The target is a Kelch repeat type 1 domain containing protein from Trichostrongylidae.

Target sequence: FHRSVAVVHGFIYAVHGLGPFEFMNNFERYDPVTDQWMSDVPPCPTGRFLLDVAALDDHFYAIGGCVALCGESVDIVERYDVRRNQWTSVAPMGSCRRGHSVSVLDGCIYAVGGDSNGAVLNTVERFDPRVGRWEEVCPMLAARNSHGSAVLSSELYAAGGFNEHSERLSSSEKYDPRTNKWTSLADMSCSRIGLGLAAVNGKLYAIDGNGDKSVEVFDPKTNQWEYHSNTNCERFYPGVAVLQKP

Starting nanobody (VHH) sequence: QVQLQESGGGLVQAGGSLRLSCTTSGRTSGLRLLSWFRQAPGEEREFVGAILITEGIMDYADSVKGRFTISRDNAKNTFYLQMNSLKTEDTAVYYCAAAKRSSASTEEEFDYWGQGTQVTVSS

In silico complex, binder last:
């Protein structure tokens, strides 16, 4: 159930890491105007699990993961050029990562935490396509795997996951690229693993990951997370990179 | 310090189904991976499937995909292998195994092992 979607030019592109490996449609796009999924794009060259993706400019990036679930993490980055309808390899990450999160902030792609061959990482690196390479930035305060990340008000947030001791995390933190520093924020009311994290209307939503389908909402003005039952929020924001219909 | 106990093996006819159980006990914090292996007579132990404990994500050997399913009951500290559409080739001793690492596919990479349970598929 690893989601891997991003939007480019009004289409939702998806990489399927858990389907049959027999080369059927590991890369598809959704047209919200016609309400149809289409397999009219070339498959991602390296089928992978536990990767994350980013949309930046006219490109869709497939970042890291592993080629077999029990196999080693990879540093591979492949990029789909929407205009040329083709994949190419670009600079690999400095670290192999799976179960990491990816966010786009100020024209750069950030790869945050994850698992590198059994080590849960606090490291963070970013890719500026104008430079063409990854560079390490300030690491997170906590190592995180299976956490969420999202961008709100030009700052990068990371929340939840589990650490190098397999302890579930309720902590959250934010990164300011202008100072290159992570700052601790208030804890969520419960620990969350495999959560969705999304910025909506000036607030962050941490979705699920606690087993009860609950949602917590972070208000940056108060630095507080507030728990909400699943009654009104269950159907709003599945995952962290999904745009709704036009 | 981690104990694994398999159960549920037995004799079954080809095309039938069987569910194996593996109960975990002891100091299970820090385990990352639970796996099933099997060993047919005269052969090496082979990977059947695994689950990432914290993430809850499963993977399977090609020979069993679509027929075998891994699941967990955390309240019972039990991990299952549901085997459907069994073939005579599935006859083997089945072992559960656990590892502290998240990437392990060979028997040498697993830290803890159960004693095994025999599955025999008759034609």
């Amino acid at each position: 159930f690893h989601r891997s979607v991003a939007v480019v030019h009004g289409f939702i592109y998806a990489v399927h890491g858990l389907g049959p490996f027999e080369f059927m449609n590991n890369f598809e796009r959704y047209d919200p105007v016609t309400d149809q999924w289409m397999s009219d794009v070339p498959p991602c060259p390296t089928g992978r699990f536990l990767l994350d993706v980013a949309a930046l400019d006219d490109h869709f990036y497939a970042i890291g993961g592993c080629v077999a679930l029990c196999g080693e993490s990879v540093d591979i980055v492949e990029r789909y050029d929407v205009r040329r309808n083709q994949w190419t390899s670009v600079a690999p990450m400095g670290s192999c990562r799976r179960g990491h999160s990816v966010s786009v902030l100020d024209g750069c792609i950030y790869a945050v935490g994850g698992d590198s061959n059994g080590a849960v990482l606090n490291t963070v690196e970013r890719f500026d396509p104008r430079v063409g390479r990854w560079e390490e930035v300030c690491p997170m305060l906590a190592a995180r795997n299976s956490h969420g990340s999202a961008v709100l008000s030009s700052e990068l947030y990371a929340a939840g996951g589990f650490n190098e001791h397999s302890e579930r995390l309720s902590s959250s933190e934010k990164y300011d690229p202008r100072t290159n520093k992570w700052t601790s924020l208030a804890d969520m009311s419960c620990s969350r693993i495999g959560l969705g994290l999304a910025a909506v209307n000036g607030k962050l939503y941490a979705i699920d990951g606690n087993g009860d389908k609950s949602v917590e909402v972070f208000d940056p003005k108060t630095n507080q997370w507030e728990y909400h039952s699943n009654t009104n929020c269950e159907r709003f924001y599945p995952g962290v990179a999904v745009l709704q219909k036009p | 310090q981690v104990q694994l106990q398999e159960s549920g093996g037995g004799l079954v006819q080809a095309g039938g189904s069987l569910r194996l159980s593996c109960t975990t006990s002891g100091r299970t914090s820090g385990l990352r991976l639970l796996s099933w292996f099997r060993q047919a007579p005269g052969e090496e132990r082979e990977f059947v499937g695994a689950i990432l404990i914290t993430e809850g994500i499963m993977d399977y050997a090609d020979s069993v995909k679509g027929r075998f399913t891994i699941s967990r009951d955390n309240a019972k500290n039990t991990f299952y292998l549901q085997m459907n559409s069994l073939k005579t080739e599935d006859t083997a001793v089945y072992y559960c195994a656990a590892a502290k690492r998240s990437s392990a596919s060979t028997e040498e990479e697993f830290d803890y092992w159960g004693q095994g349970t025999q599955v025999t598929v008759s034609s």

All structures and binding effects here are computational predictions, with no experimental measurement behind them.

## Candidate 1: T54->F

For the T54->F variant, predicted affinity rises relative to the starting design. Threonine at this CDR2 position rests against target F162 alone, whereas phenylalanine also reaches target S166 and I193, probably covering this partly hydrophobic patch better. Elsewhere, binder E55 gains a hydrogen bond to target S146, and binder R101 gains one to the backbone of target N117. This candidate becomes the working design.

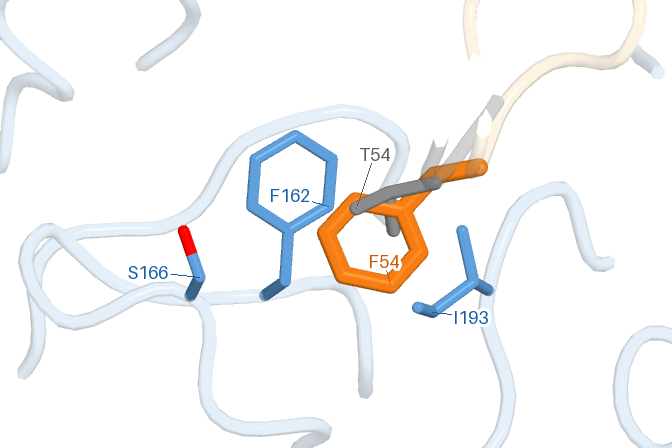
Binder T54->F, with the old side chain in gray, the new one in orange, and target F162, S166 and I193 in blue. The close-ups each come from a single predicted structure, whose polar contacts are dashed; the text goes by what most predictions agree on, which may be fewer bonds.

## Candidate 2: L33->V and L52->F

For the binder carrying L33->V and L52->F, predicted association is disfavored relative to the working design. In CDR1, L33 lies against target C70, a contact the shorter valine does not hold. In CDR2, F52 keeps leucine's contact with target L69 and adds C70, while binder framework residue F47 loses C70. Disturbed packing around this cysteine may be the cost, but neither substitution can be singled out. Both are dropped.

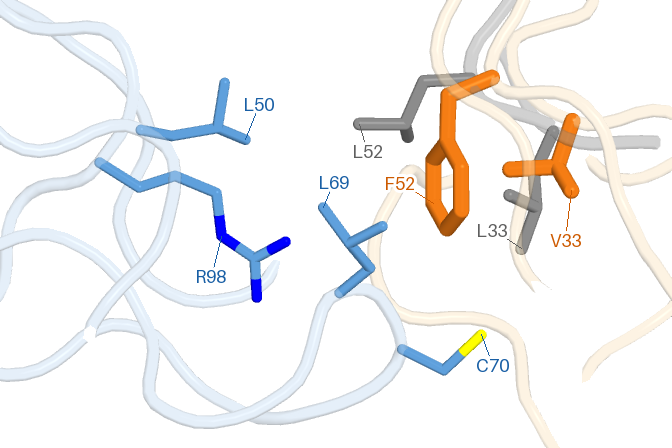
Binder L33->V and L52->F with target L50, L69, C70 and R98.

## Candidate 3: L33->R

For L33->R, predicted binding is much lower. The variant has no reliable modelled position on the target, so its contacts cannot be read. A long, charged side chain plausibly fits poorly where leucine meets target C70. L33 stays.

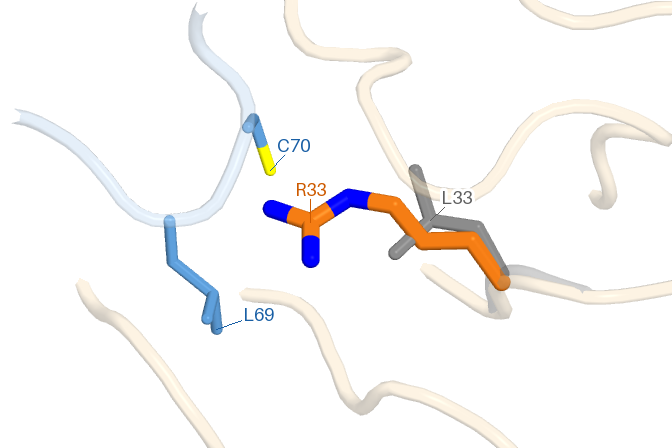
Binder L33->R, laid onto the working design's pose, with target L69 and C70.

## Candidate 4: M58->T

For the M58->T variant, computed affinity rises relative to the working design. This CDR2 residue is peripheral: methionine only grazes target L69, and threonine brushes target G19, P20, F49 and L69. The benefit may be indirect, since binder R32 gains hydrogen bonds to target S166 and the E164 backbone, although binder S102 loses its bond to target D115. T58 joins F54 in the working design.

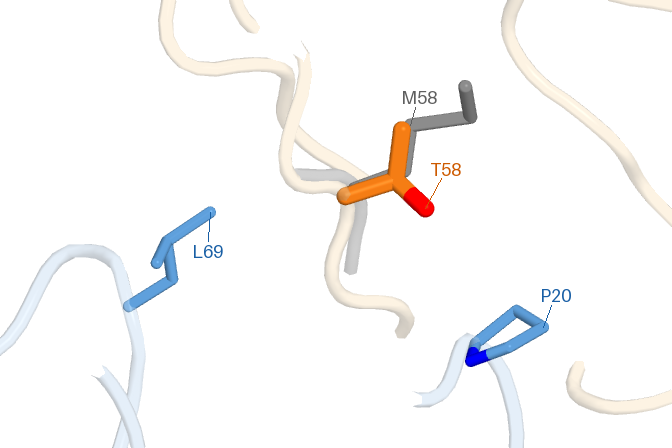
Binder M58->T with target P20 and L69.

## Candidate 5: S102->N

With S102->N in CDR3, modelled association is disfavored relative to the working design. Asparagine keeps the backbone hydrogen bond to target R98, adds packing against that residue and bonds to target D115. However, binder R32 loses its bonds to target E164 and S166, and binder E55 its bond to target S146. These losses may outweigh the local gains. S102 stays.

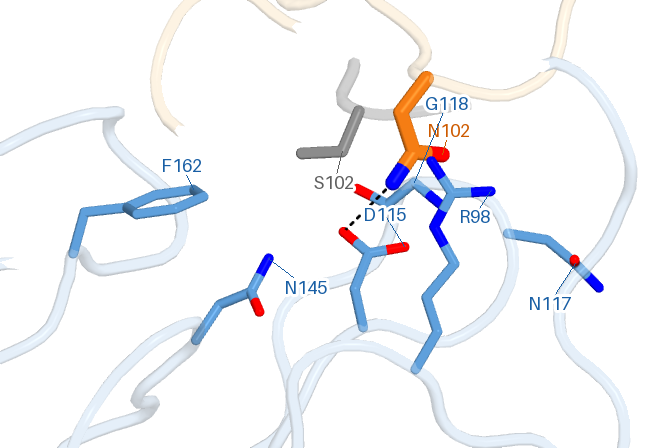
Binder S102->N with target R98, D115, N117, G118, N145 and F162.

## Candidate 6: R32->W and D59->E

For R32->W with D59->E, predicted binding is much lower. In CDR1, arginine lies against target F162 and hydrogen-bonds to E164 and S166, while tryptophan finds no lasting contact. In CDR2, E59 preserves aspartate's bond to the target L69 backbone but trades target F49 for A68. CDR3 also loses bonds to target N117, R98 and C70. Losing arginine's flexible, polar reach is a plausible cause, though the pair leaves that unresolved. Neither is kept.

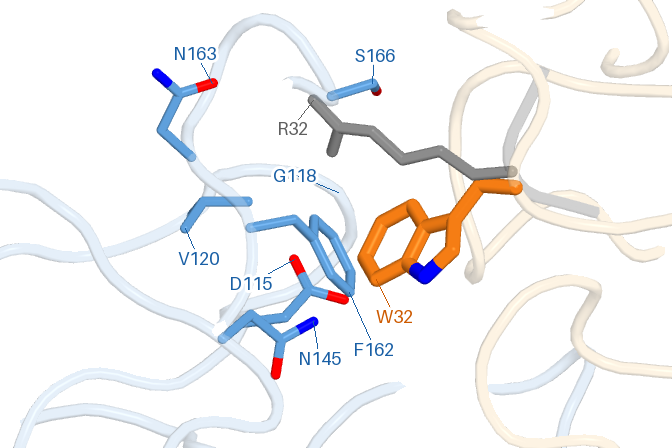
Binder R32->W with target D115, G118, V120, N145, F162, N163 and S166.

## Candidate 7: D59->S

For the D59->S variant, predicted affinity falls far below that of the working design. Serine still touches target L69 but loses aspartate's hydrogen bond to its backbone and the contact with target F49, suggesting that it is too short. A new salt bridge between binder K65 and target E22 apparently does not compensate. D59 stays.

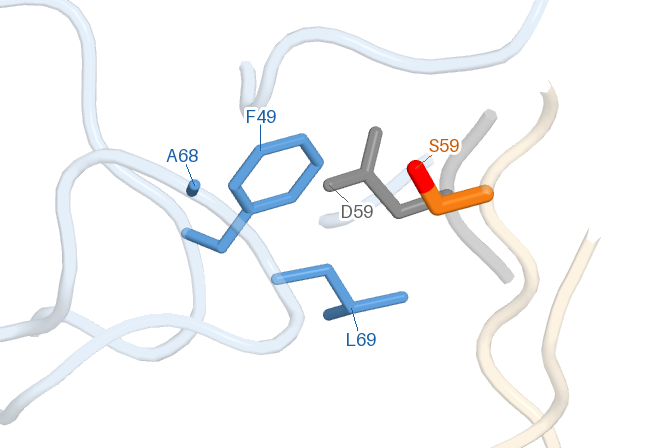
Binder D59->S with target F49, A68 and L69.

## Candidate 8: R101->G

For the binder carrying R101->G, computed association is strongly disfavored relative to the working design. This CDR3 arginine bonds to the backbone of target N117 and lies over target G118, and glycine does neither. Binder R32 also loses its bonds to target E164 and S166. Removing the side chain likely costs packing and may loosen the loop. The substitution is dropped.

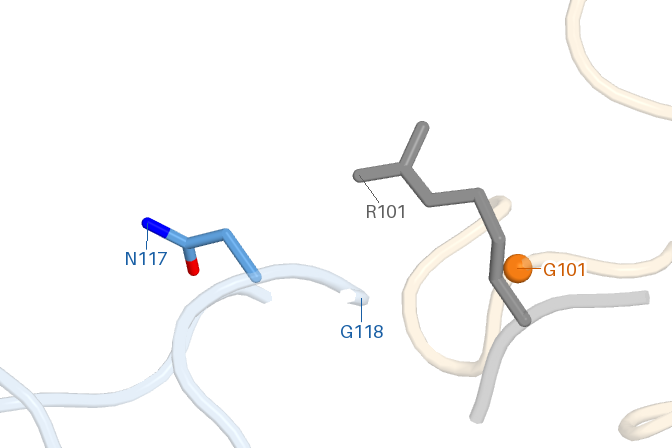
Binder R101->G with target N117 and G118.

## Candidate 9: R32->E and L52->R

For R32->E with L52->R, predicted binding is much lower, and no dependable arrangement of the complex emerges. The first substitution reverses a charge near target F162, E164 and S166, and the second puts a charge where leucine meets target L50 and L69. Either could be disruptive, but there are no contacts to confirm it. Neither is kept.

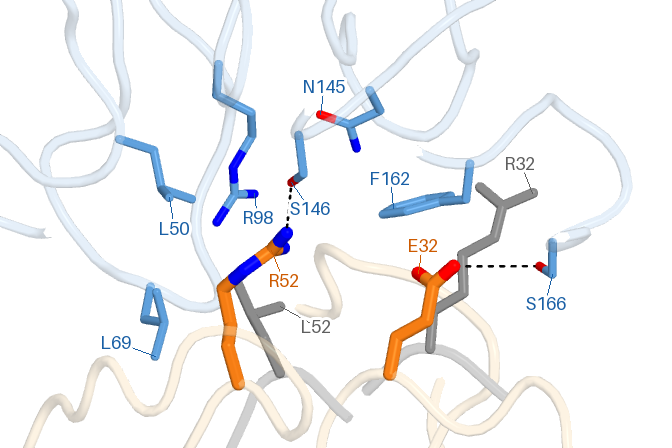
Binder R32->E and L52->R with target L50, L69, R98, N145, S146, F162 and S166.

## Candidate 10: A50->L

For the A50->L variant, modelled affinity falls sharply relative to the working design. Alanine in CDR2 scarcely reaches target L69 and C70, while leucine presses against both. Yet binder L33 loses target C70, and binder R32 loses its bonds to target E164 and S166. The added bulk seems to crowd an already occupied site. A50 stays.

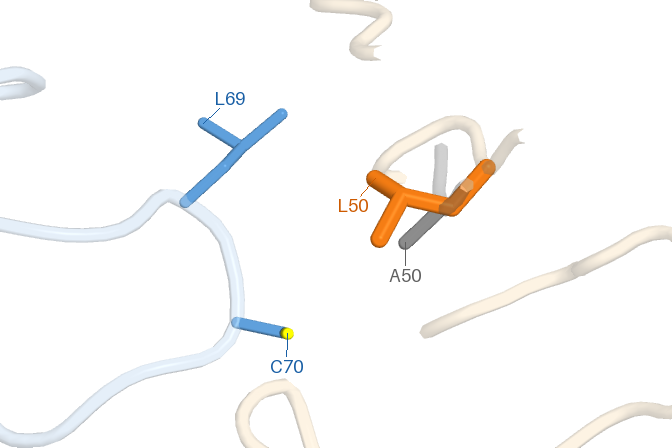
Binder A50->L with target L69 and C70.

## Candidate 11: E55->Y

With E55->Y in CDR2, predicted association is strongly disfavored relative to the working design. Tyrosine keeps glutamate's hydrogen bond to target S146 and adds contacts with target F1, L50 and G194. Again, binder L33 loses target C70, and binder R32 its bonds to target E164 and S166. The ring may be accommodated at CDR1's expense, and the lost charge could also matter. E55 stays.

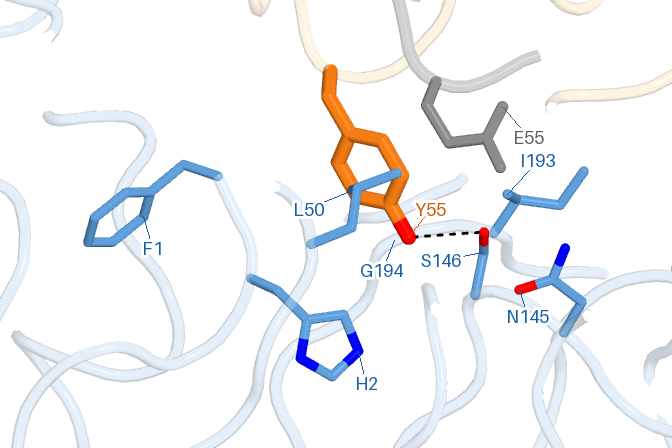
Binder E55->Y with target F1, H2, L50, N145, S146, I193 and G194.

## Candidate 12: F54->T and T58->L

For F54->T with T58->L, computed binding is much lower. T54 retains target F162 but gives up S166 and I193, and L58 only skims target L69. The binder shifts, its L52 leaving target L69 and its E55 approaching the like-charged target D115. This agrees with candidate 1 on the value of the ring, though L58 may contribute. Both are dropped.

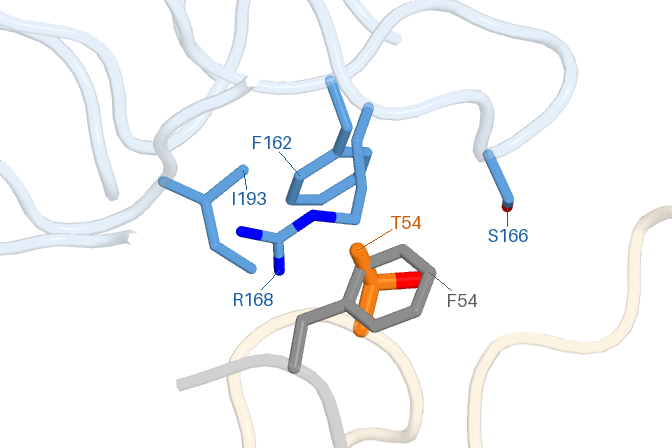
Binder F54->T with target F162, S166, R168 and I193.

## Candidate 13: R101->K and F110->Y

For the variant with R101->K and F110->Y, both in CDR3, predicted affinity rises relative to the working design. Lysine keeps the contact with target G118 but not the bond to target N117, and either ring at position 110 only grazes target C70. Binder I57 loses target F49, and binder S105 loses a backbone bond with target C70. The contacts do not explain the gain, and neither substitution can be credited alone. Both enter the working design.

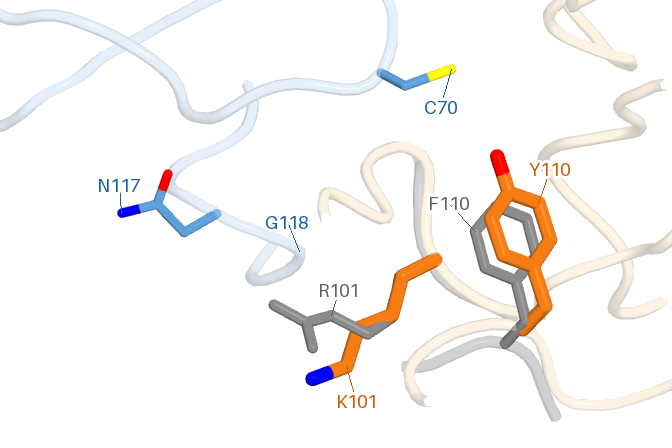
Binder R101->K and F110->Y with target C70, N117 and G118.

## Candidate 14: L52->Y

For the binder carrying L52->Y, modelled association is strongly disfavored relative to the working design. Leucine simply rests against target L69, while tyrosine adds hydrogen bonds to that residue's backbone and to target R98. Meanwhile binder R32 loses its bonds to target E164 and S166, and binder E55 its packing against target S146. The larger ring may unsettle the wider interface. L52 stays.

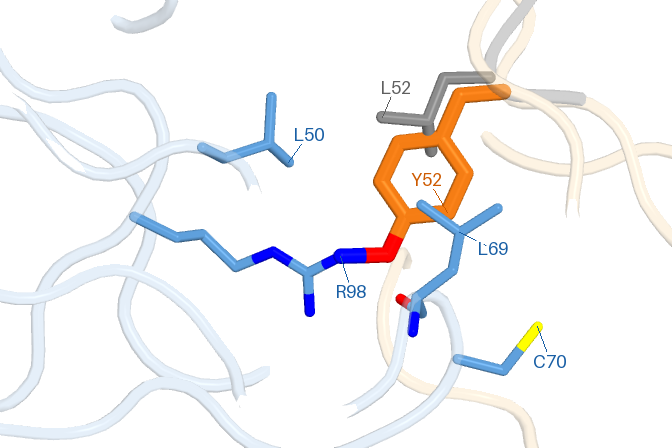
Binder L52->Y with target L50, L69, C70 and R98.

## Candidate 15: G30->K and T58->R

For G30->K with T58->R, predicted binding is about steady. In CDR1, lysine settles against target S166, which glycine hardly reaches, while R58 remains peripheral, brushing target P20, E22, F49 and L69. Binder F54 gains target R168 and binder R32 loses its bond to target E164, changes that may cancel. The working design is unchanged.

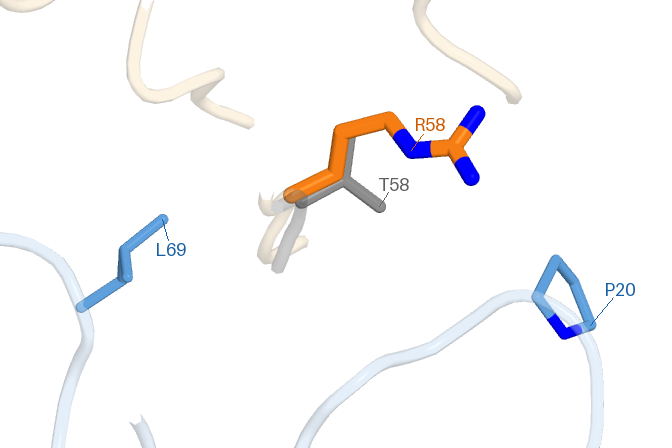
Binder T58->R with target P20 and L69.

## The best design and what the target favors

Candidate 13 is the best overall, carrying T54->F, M58->T, R101->K and F110->Y. Its predicted binding is far better than that of the starting design, and its interface is modelled with moderate confidence.

Final sequence: QVQLQESGGGLVQAGGSLRLSCTTSGRTSGLRLLSWFRQAPGEEREFVGAILIFEGITDYADSVKGRFTISRDNAKNTFYLQMNSLKTEDTAVYYCAAAKKSSASTEEEYDYWGQGTQVTVSS

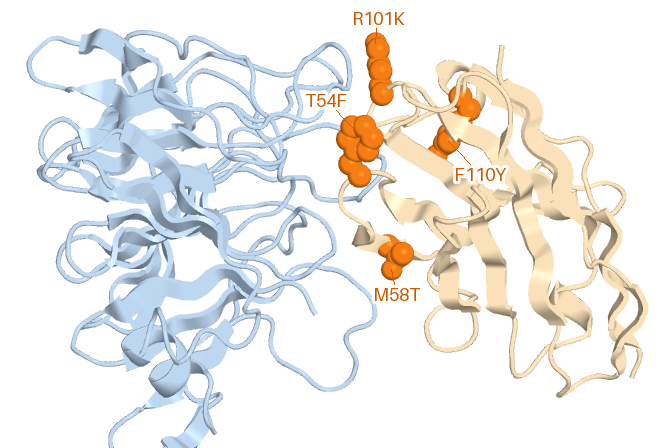
The whole final complex, with the target in pale blue, the binder in pale orange, and side chains that differ from the start as orange spheres.

Around target L50, L69 and C70, the predictions favor hydrophobic packing without extra bulk, supplied by binder L33, F47, L52 and I57 beside a small A50. Binder D59 borders this patch at target F49 and L69 and is much preferred to serine.

Around target F162, they favor an aromatic residue at binder position 54 that also reaches target S166 and I193. Polar contacts accompany it: binder E55 bonds to target S146, and binder R32 forms a salt bridge with target D115 and hydrogen bonds to S166 and the E164 backbone.

In CDR3, they favor a long, basic side chain at position 101 over target G118, with K101 and Y110 supported only as a pair. The backbones of binder S102 and A104 hold target R98 and C70, respectively. At the edge of the interface, threonine is preferred to methionine at binder position 58.

The predictions argue against arginine at binder position 33, stripping back the side chain at 59 or 101, and bulkier residues at 50, 52 or 55. Those larger residues add local contacts but repeatedly cost hydrogen bonds elsewhere, so a substitution is best judged across the whole interface.